The target is the protein-export chaperone SecB from Enterobacterales.

Target sequence: MKLRLRDNTVTRLLFVDAEGRKIESGFALRFKPIFDENPREFSVLFDFYYITENDRALRVEFQSVFETDKDIDDSFKESKFPVVNAPAISFPFLRSFVANFLMTSGYTPILLPSFNFTTFEQDIGEFPN

Starting minibinder: SIEDEIKEAQPLFFEEDDEIEFELRFRGNLYRVRIRLEGNIYKFYYRNLDEDGEEKVLEVPKQ

This is the structural model for those sequences.
């Protein structure tokens, strides 16, 4: 199977008063693959939440669209490709966006750590409801 | 460096014949990167699309 990362998009961005909320892990991160009607594409959607030292909450939804050279079947959907390989390619772009957004908006940037998506079995941190 | 930037996409689960391609901009230049698994080595083939140059390879042993 050959994949091409076609697009990266911030689909939602909130930067508001955190109102005293805290995140013990320093940030929260989760993702999921999305399969739609086009049999030659799928997406990885990241959801990221962070609270600055100045009590500001950053919430980012970040979508990467991948094109495939073959039709996506159930075997592919159940494989490690959409949940390990694709997010590993996508995540550095989210990391760059977060760091650049904070820096250019006048806040101390964070540099998200590298993740091993082969062991990424749970969400990191807790998201607000 | 460009090589430090492109290798952040690890680790990967590849089978023989799998490939992932992406583009990234690094210090004003657009690069095309293709990742393959050849033997027990991840091969990051990359090319500066803004310059007339050959494709280079970064080799990273599979863990």
């Amino acid at each position: 199977m050959k994949l091409r990362l076609r697009d990266n998009t911030v689909t939602r961005l909130l930067f508001v008063d955190a109102e005293g909320r805290k995140i013990e892990s320093g940030f929260a991160l989760r993702f999921k693959p999305i399969f739609d009607e086009n049999p030659r594409e799928f997406s990885v959607l990241f959801d990221f939440y962070y609270i600055t030292e100045n009590d500001r909450a950053l919430r980012v939804e970040f979508q990467s669209v991948f094109e495939t050279d073959k039709d996506i079947d159930d075997s592919f959907k159940e494989s490690k490709f959409p949940v390990v390989n694709a997010p590993a390619i996508s995540f550095p772009f989210l990391r760059s966006f977060v760091a650049n957004f904070l820096m250019t908006s006048g806040y101390t940037p964070i540099l998200l750590p590298s993740f091993n998506f082969t062991t990424f079995e749970q969400d990191i941190g807790e998201f607000p409801n | 460096s460009i090589e430090d930037e492109i290798k952040e996409a690890q680790p990967l689960f590849f089978e023989e014949d799998d490939e992932i391609e992406f583009e990234l901009r690094f210090r004003g230049n657009l690069y095309r990167v293709r990742i393959r698994l050849e033997g027990n080595i991840y091969k990051f083939y990359y090319r500066n699309l803004d310059e007339d140059g050959e494709e280079k390879v970064l080799e990273v042993p599979k863990q």

All structures here are predicted, and every outcome is computed from the modelled interface rather than measured.

## Step 1: Position 21

The variant with aspartate in place of the binder's Glu21 is predicted to bind worse. Glu21, in the first strand, pairs its backbone with target Leu3 and Leu5 and rests against Arg4. The shorter side chain may support that pairing less well, but the variant has no reliable pose to check.

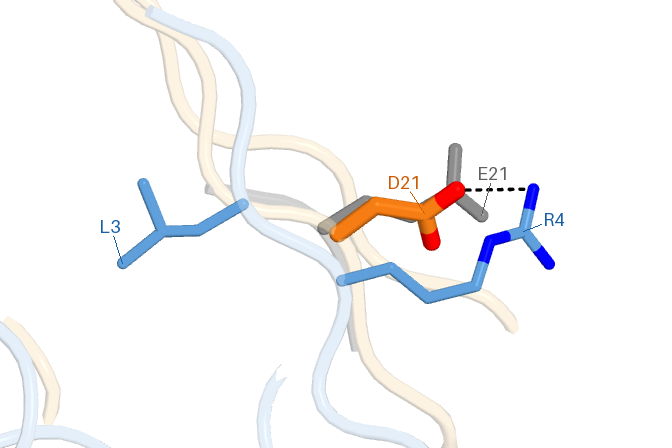
Aspartate (orange) in place of Glu21 (gray), with target Leu3 and Arg4 (blue). Here and below, any dashes link polar atoms that lie close in one sampled model; a bond that most other predictions lack is treated as absent in the text.

## Step 2: Position 13

For this binder, aspartate in place of Phe13 greatly helps predicted binding. This loop residue keeps its backbone hydrogen bond to target Asn85, gives up contact with Thr118 and adds a salt bridge to Lys80. An acid probably suits the nearby positive charge better than an aromatic ring does. The variant becomes the current lead.

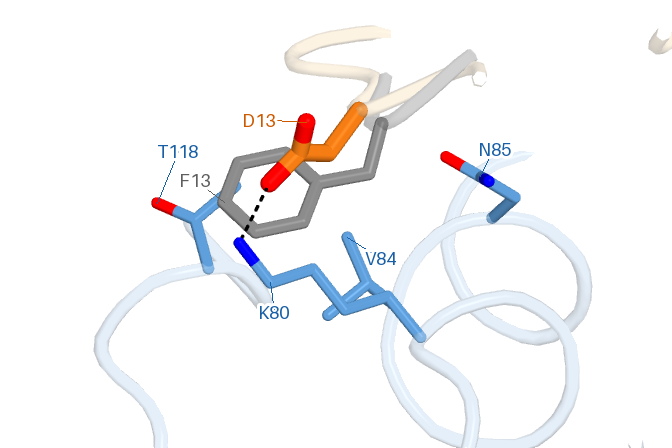
Aspartate in place of Phe13, with target Lys80, Asn85 and Thr118.

## Step 3: Position 8

Relative to the current lead, isoleucine in place of Glu8 seems to leave modelled complex formation unaffected. Glu8, in the binder's helix, touches target Pro92 and forms a salt bridge with Arg95, whereas isoleucine only grazes Ala88 and Pro92. The contacts do not explain why losing the bridge costs so little. Glu8 stays.

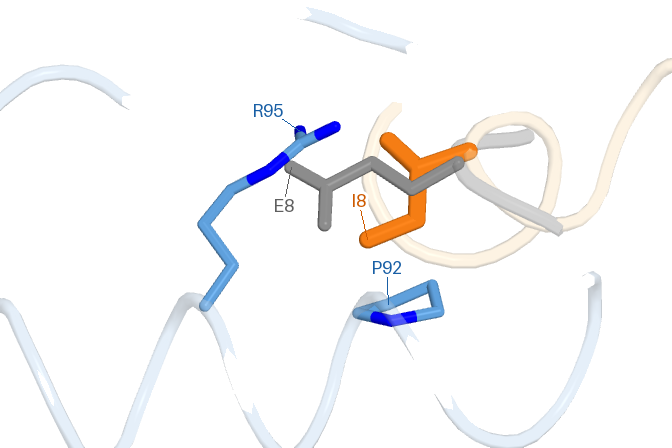
Isoleucine in place of Glu8, with target Pro92 and Arg95.

## Step 4: Position 8

With arginine in place of the binder's Glu8, binding is expected to weaken. A positive charge now sits near target Arg95, and binder Asp13 loses its bridge to target Lys80. Since neutral isoleucine is tolerated, repulsion is a likelier cause than the missing acid.

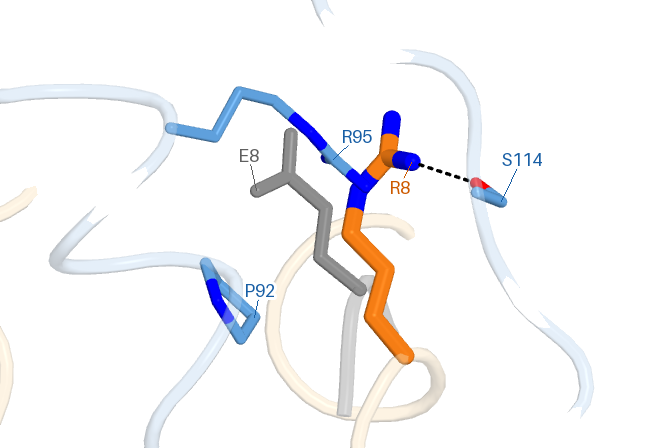
Arginine in place of Glu8, with target Pro92, Arg95 and Ser114.

## Step 5: Position 18

The variant with histidine in place of Asp18 performs far worse than the current lead in the predictions. Asp18, in the binder's first strand, hydrogen-bonds to the backbone of target Met1 and lies against Phe81. The variant cannot be placed with confidence, which suggests that this polar contact helps anchor the strand.

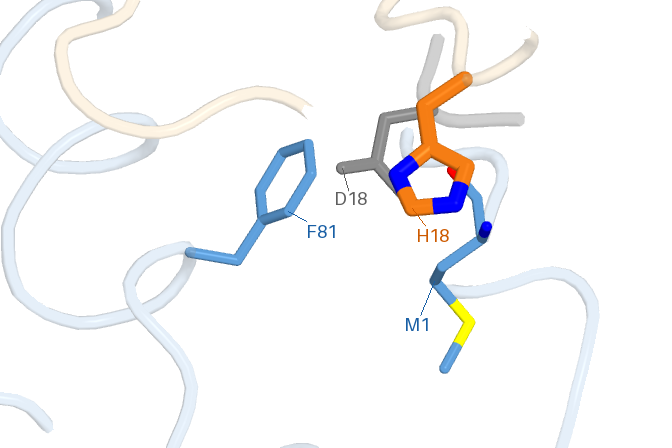
Histidine in place of Asp18, laid onto the earlier design's pose, with target Met1 and Phe81.

## Step 6: Position 20

The variant with valine in place of the binder's Ile20 is predicted to bind better. This strand residue keeps target Phe81 and Ile89 as neighbours and exchanges Asn85 for Leu3. The smaller branched side chain may fit this hydrophobic patch more easily. Val20 joins Asp13 in the current lead.

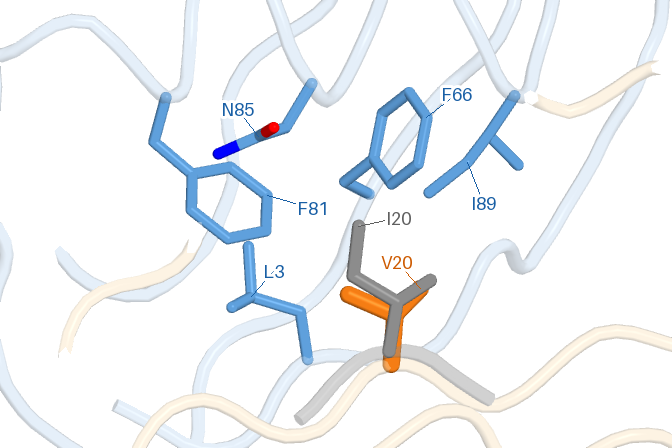
Valine in place of Ile20, with target Leu3, Phe81, Asn85 and Ile89.

## Step 7: Position 13

Glutamate in place of the binder's Asp13 is computed to be neutral for binding. It preserves the salt bridge to target Lys80 and the backbone bond to Asn85, while also reaching Val84 and Thr118. Charge appears to matter more than length here, and Asp13 stays.

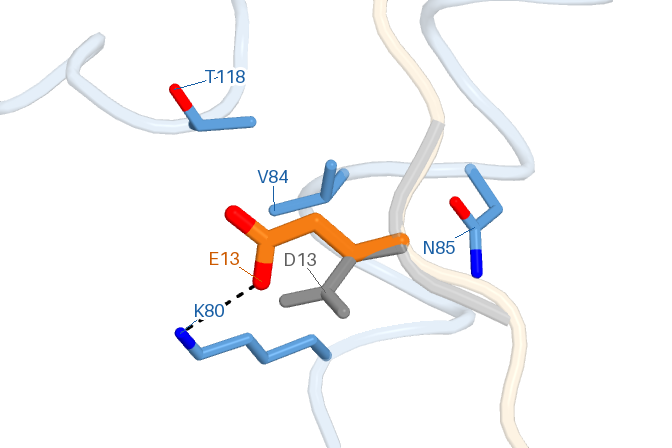
Glutamate in place of Asp13, with target Lys80, Val84, Asn85 and Thr118.

## Step 8: Position 14

Relative to the current lead, threonine in place of Phe14 seems to strongly disfavor modelled complex formation. The phenylalanine, in the binder's loop, lies against target Phe81 and Asn85. Small, polar threonine probably cannot cover that surface, although no dependable pose emerges to confirm it.

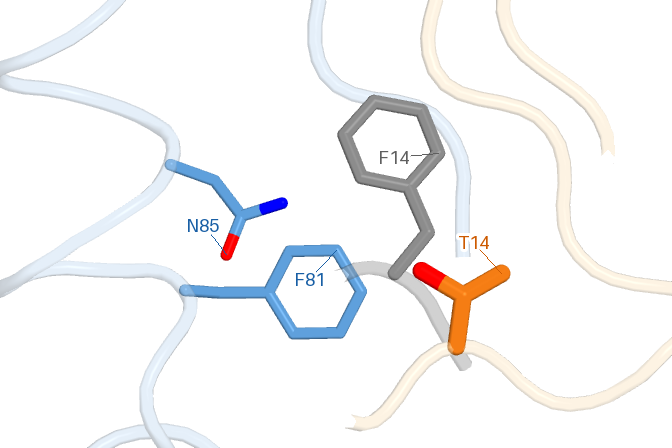
Threonine in place of Phe14, with target Phe81 and Asn85.

## Step 9: Position 9

If histidine is introduced in place of the binder's Ala9, binding is expected to improve. Alanine at this loop position touches only target Ile89. Histidine also hydrogen-bonds to that residue's backbone and reaches Pro92 and Phe93, so its ring plausibly contributes both polar and packing interactions. His9 is carried into the current lead.

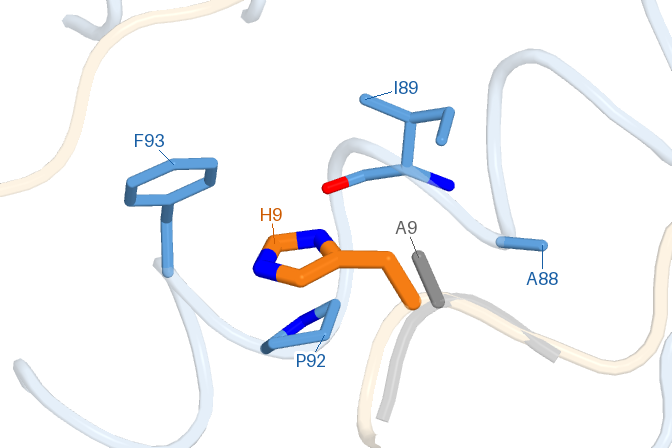
Histidine in place of Ala9, with target Ile89, Pro92 and Phe93.

## Step 10: Position 13

The variant with phenylalanine in place of Asp13 is predicted to perform far worse than the current lead. The ring adds contact with target Lys80, Val84 and Thr118, but neighbouring loop contacts shift, and binder His9 stops packing against target Ile89. This agrees with step 2 in favoring an acid. However, the current lead's model lacks the Lys80 salt bridge, so that bond may not be the whole explanation.

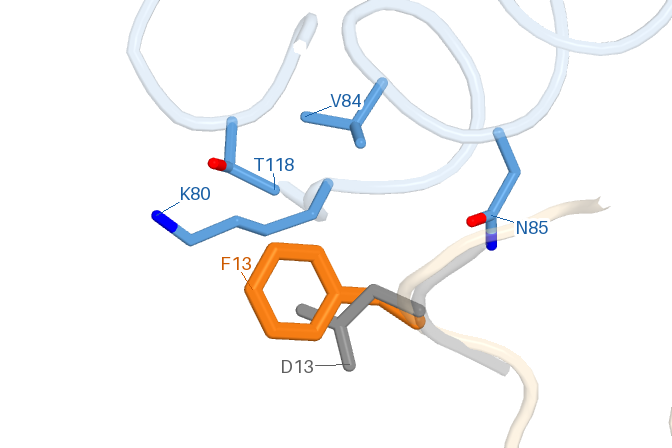
Phenylalanine in place of Asp13, with target Lys80, Val84, Asn85 and Thr118.

## Step 11: Position 18

The variant with phenylalanine in place of the binder's Asp18 is computed to bind far worse. The ring touches target Met1, Leu3, Phe76 and Phe81, but the hydrogen bond to Met1 disappears and the binder's loop contacts rearrange. Together with step 5, this points to a need for a small polar anchor that extra packing cannot replace.

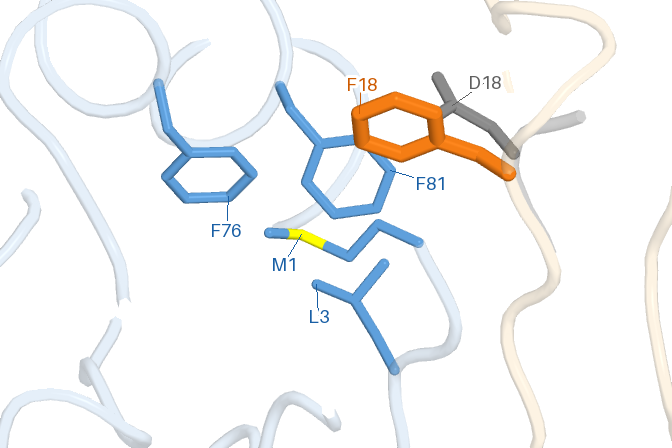
Phenylalanine in place of Asp18, with target Met1, Leu3, Phe76 and Phe81.

## Step 12: Position 12

For this binder, aspartate in place of Leu12 hinders predicted binding. The loop leucine rests on target Asn85 and Ile89. Aspartate instead makes backbone-mediated hydrogen bonds with Asn85 and Phe117, while binder Val20 loses target Phe81. The new bonds apparently do not repay the lost packing.

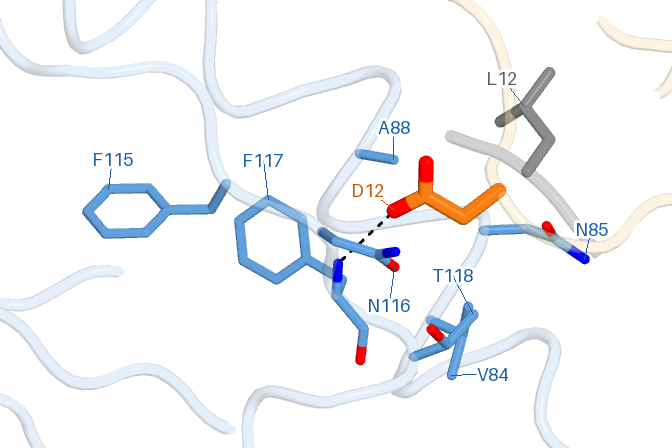
Aspartate in place of Leu12, with target Asn85, Asn116 and Phe117.

## Step 13: Position 35

Compared with the current lead, tryptophan in place of Ile35 is predicted to strongly disfavor complex formation. From the binder's second strand, either side chain only brushes target Ile89, so direct contacts do not explain the drop. Binder His9, Pro11 and Leu12 all change contacts, suggesting that the added bulk disturbs the loop indirectly.

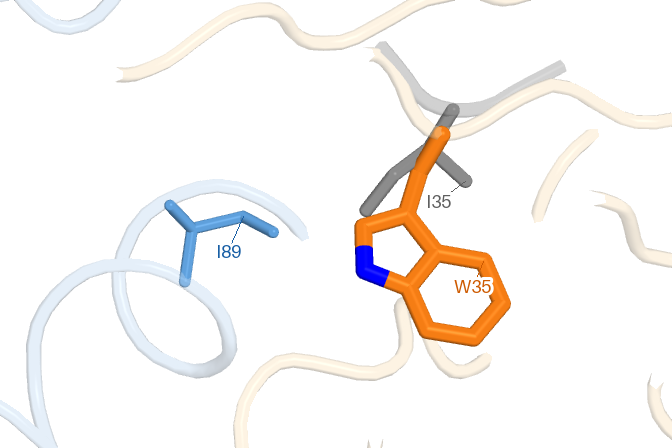
Tryptophan in place of Ile35, with target Ile89.

## Step 14: Position 12

With valine in place of the binder's Leu12, binding is expected to weaken sharply. Valine gains a backbone bond to target Asn85, but its packing moves from Asn85 and Ile89 to Val84 and Thr118. As with aspartate here, binder His9 and Pro11 also lose contacts. Leucine's reach may be what seats the loop.

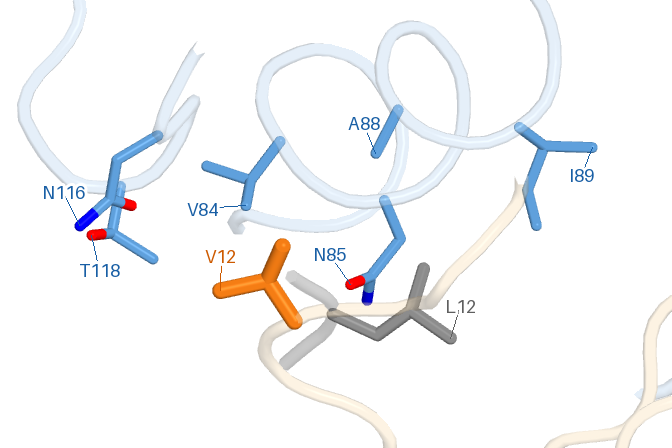
Valine in place of Leu12, with target Val84, Asn85, Ile89 and Thr118.

## Step 15: Position 9

In the predictions, the variant with valine in place of the binder's His9 performs far worse than the current lead. Valine still touches target Ile89 but loses the hydrogen bond and the reach to Pro92 and Phe93. Its contacts resemble alanine's, supporting the idea that histidine's additional interactions matter.

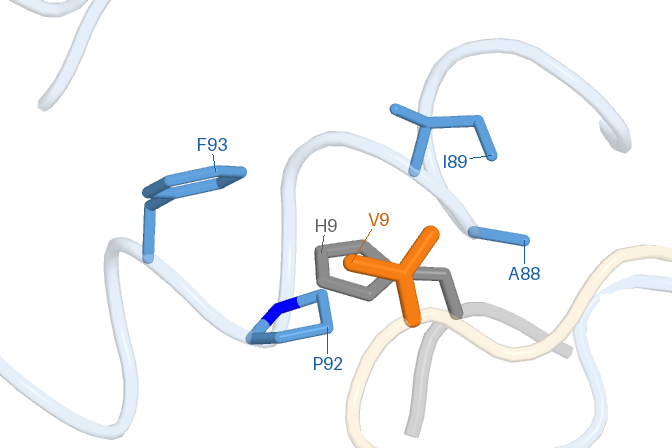
Valine in place of His9, with target Ile89, Pro92 and Phe93.

## Step 16: Position 10

The variant with tyrosine in place of the binder's Gln10 is predicted to bind about as well. The loop glutamine skims target Ala88 and Phe115, and tyrosine skims only Phe115, so this position probably contributes little. Gln10 stays.

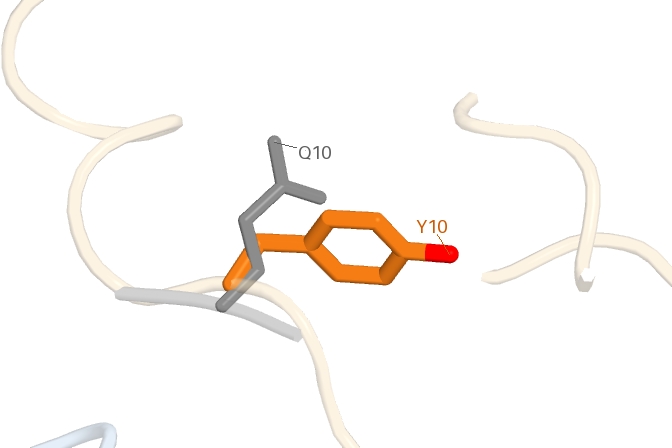
Tyrosine in place of Gln10, with no target residue near enough to draw.

## The resulting design

The best design overall carries His9, Asp13 and Val20, and is predicted to bind far better than the starting one.

Final sequence: SIEDEIKEHQPLDFEEDDEVEFELRFRGNLYRVRIRLEGNIYKFYYRNLDEDGEEKVLEVPKQ

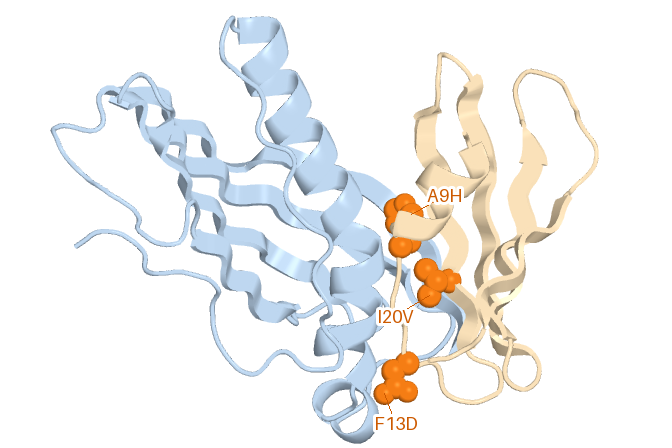
The final complex, with the target pale blue, the binder pale orange and the substituted side chains as orange spheres.

The predictions favor a binder strand that pairs with SecB's Met1, Leu3 and Leu5 through the backbones of binder Glu19 and Glu21. Along that strand, they prefer aspartate at 18, valine at 20 and glutamate at 21. Binder Phe22 and Leu24, neither of them varied, add hydrophobic contact around target Phe93.

In the binder's loop, the models favor histidine at 9 for hydrogen bonding and packing, leucine at 12 and phenylalanine at 14 against the target's helical surface, and either acid at 13 near target Lys80. Binder position 8 tolerates isoleucine, and position 10 tolerates tyrosine.

The binder features predicted to hurt are a positive charge at 8, rings at 13 or 18, smaller side chains at 9, 12, 14 or 21, and tryptophan's bulk at 35.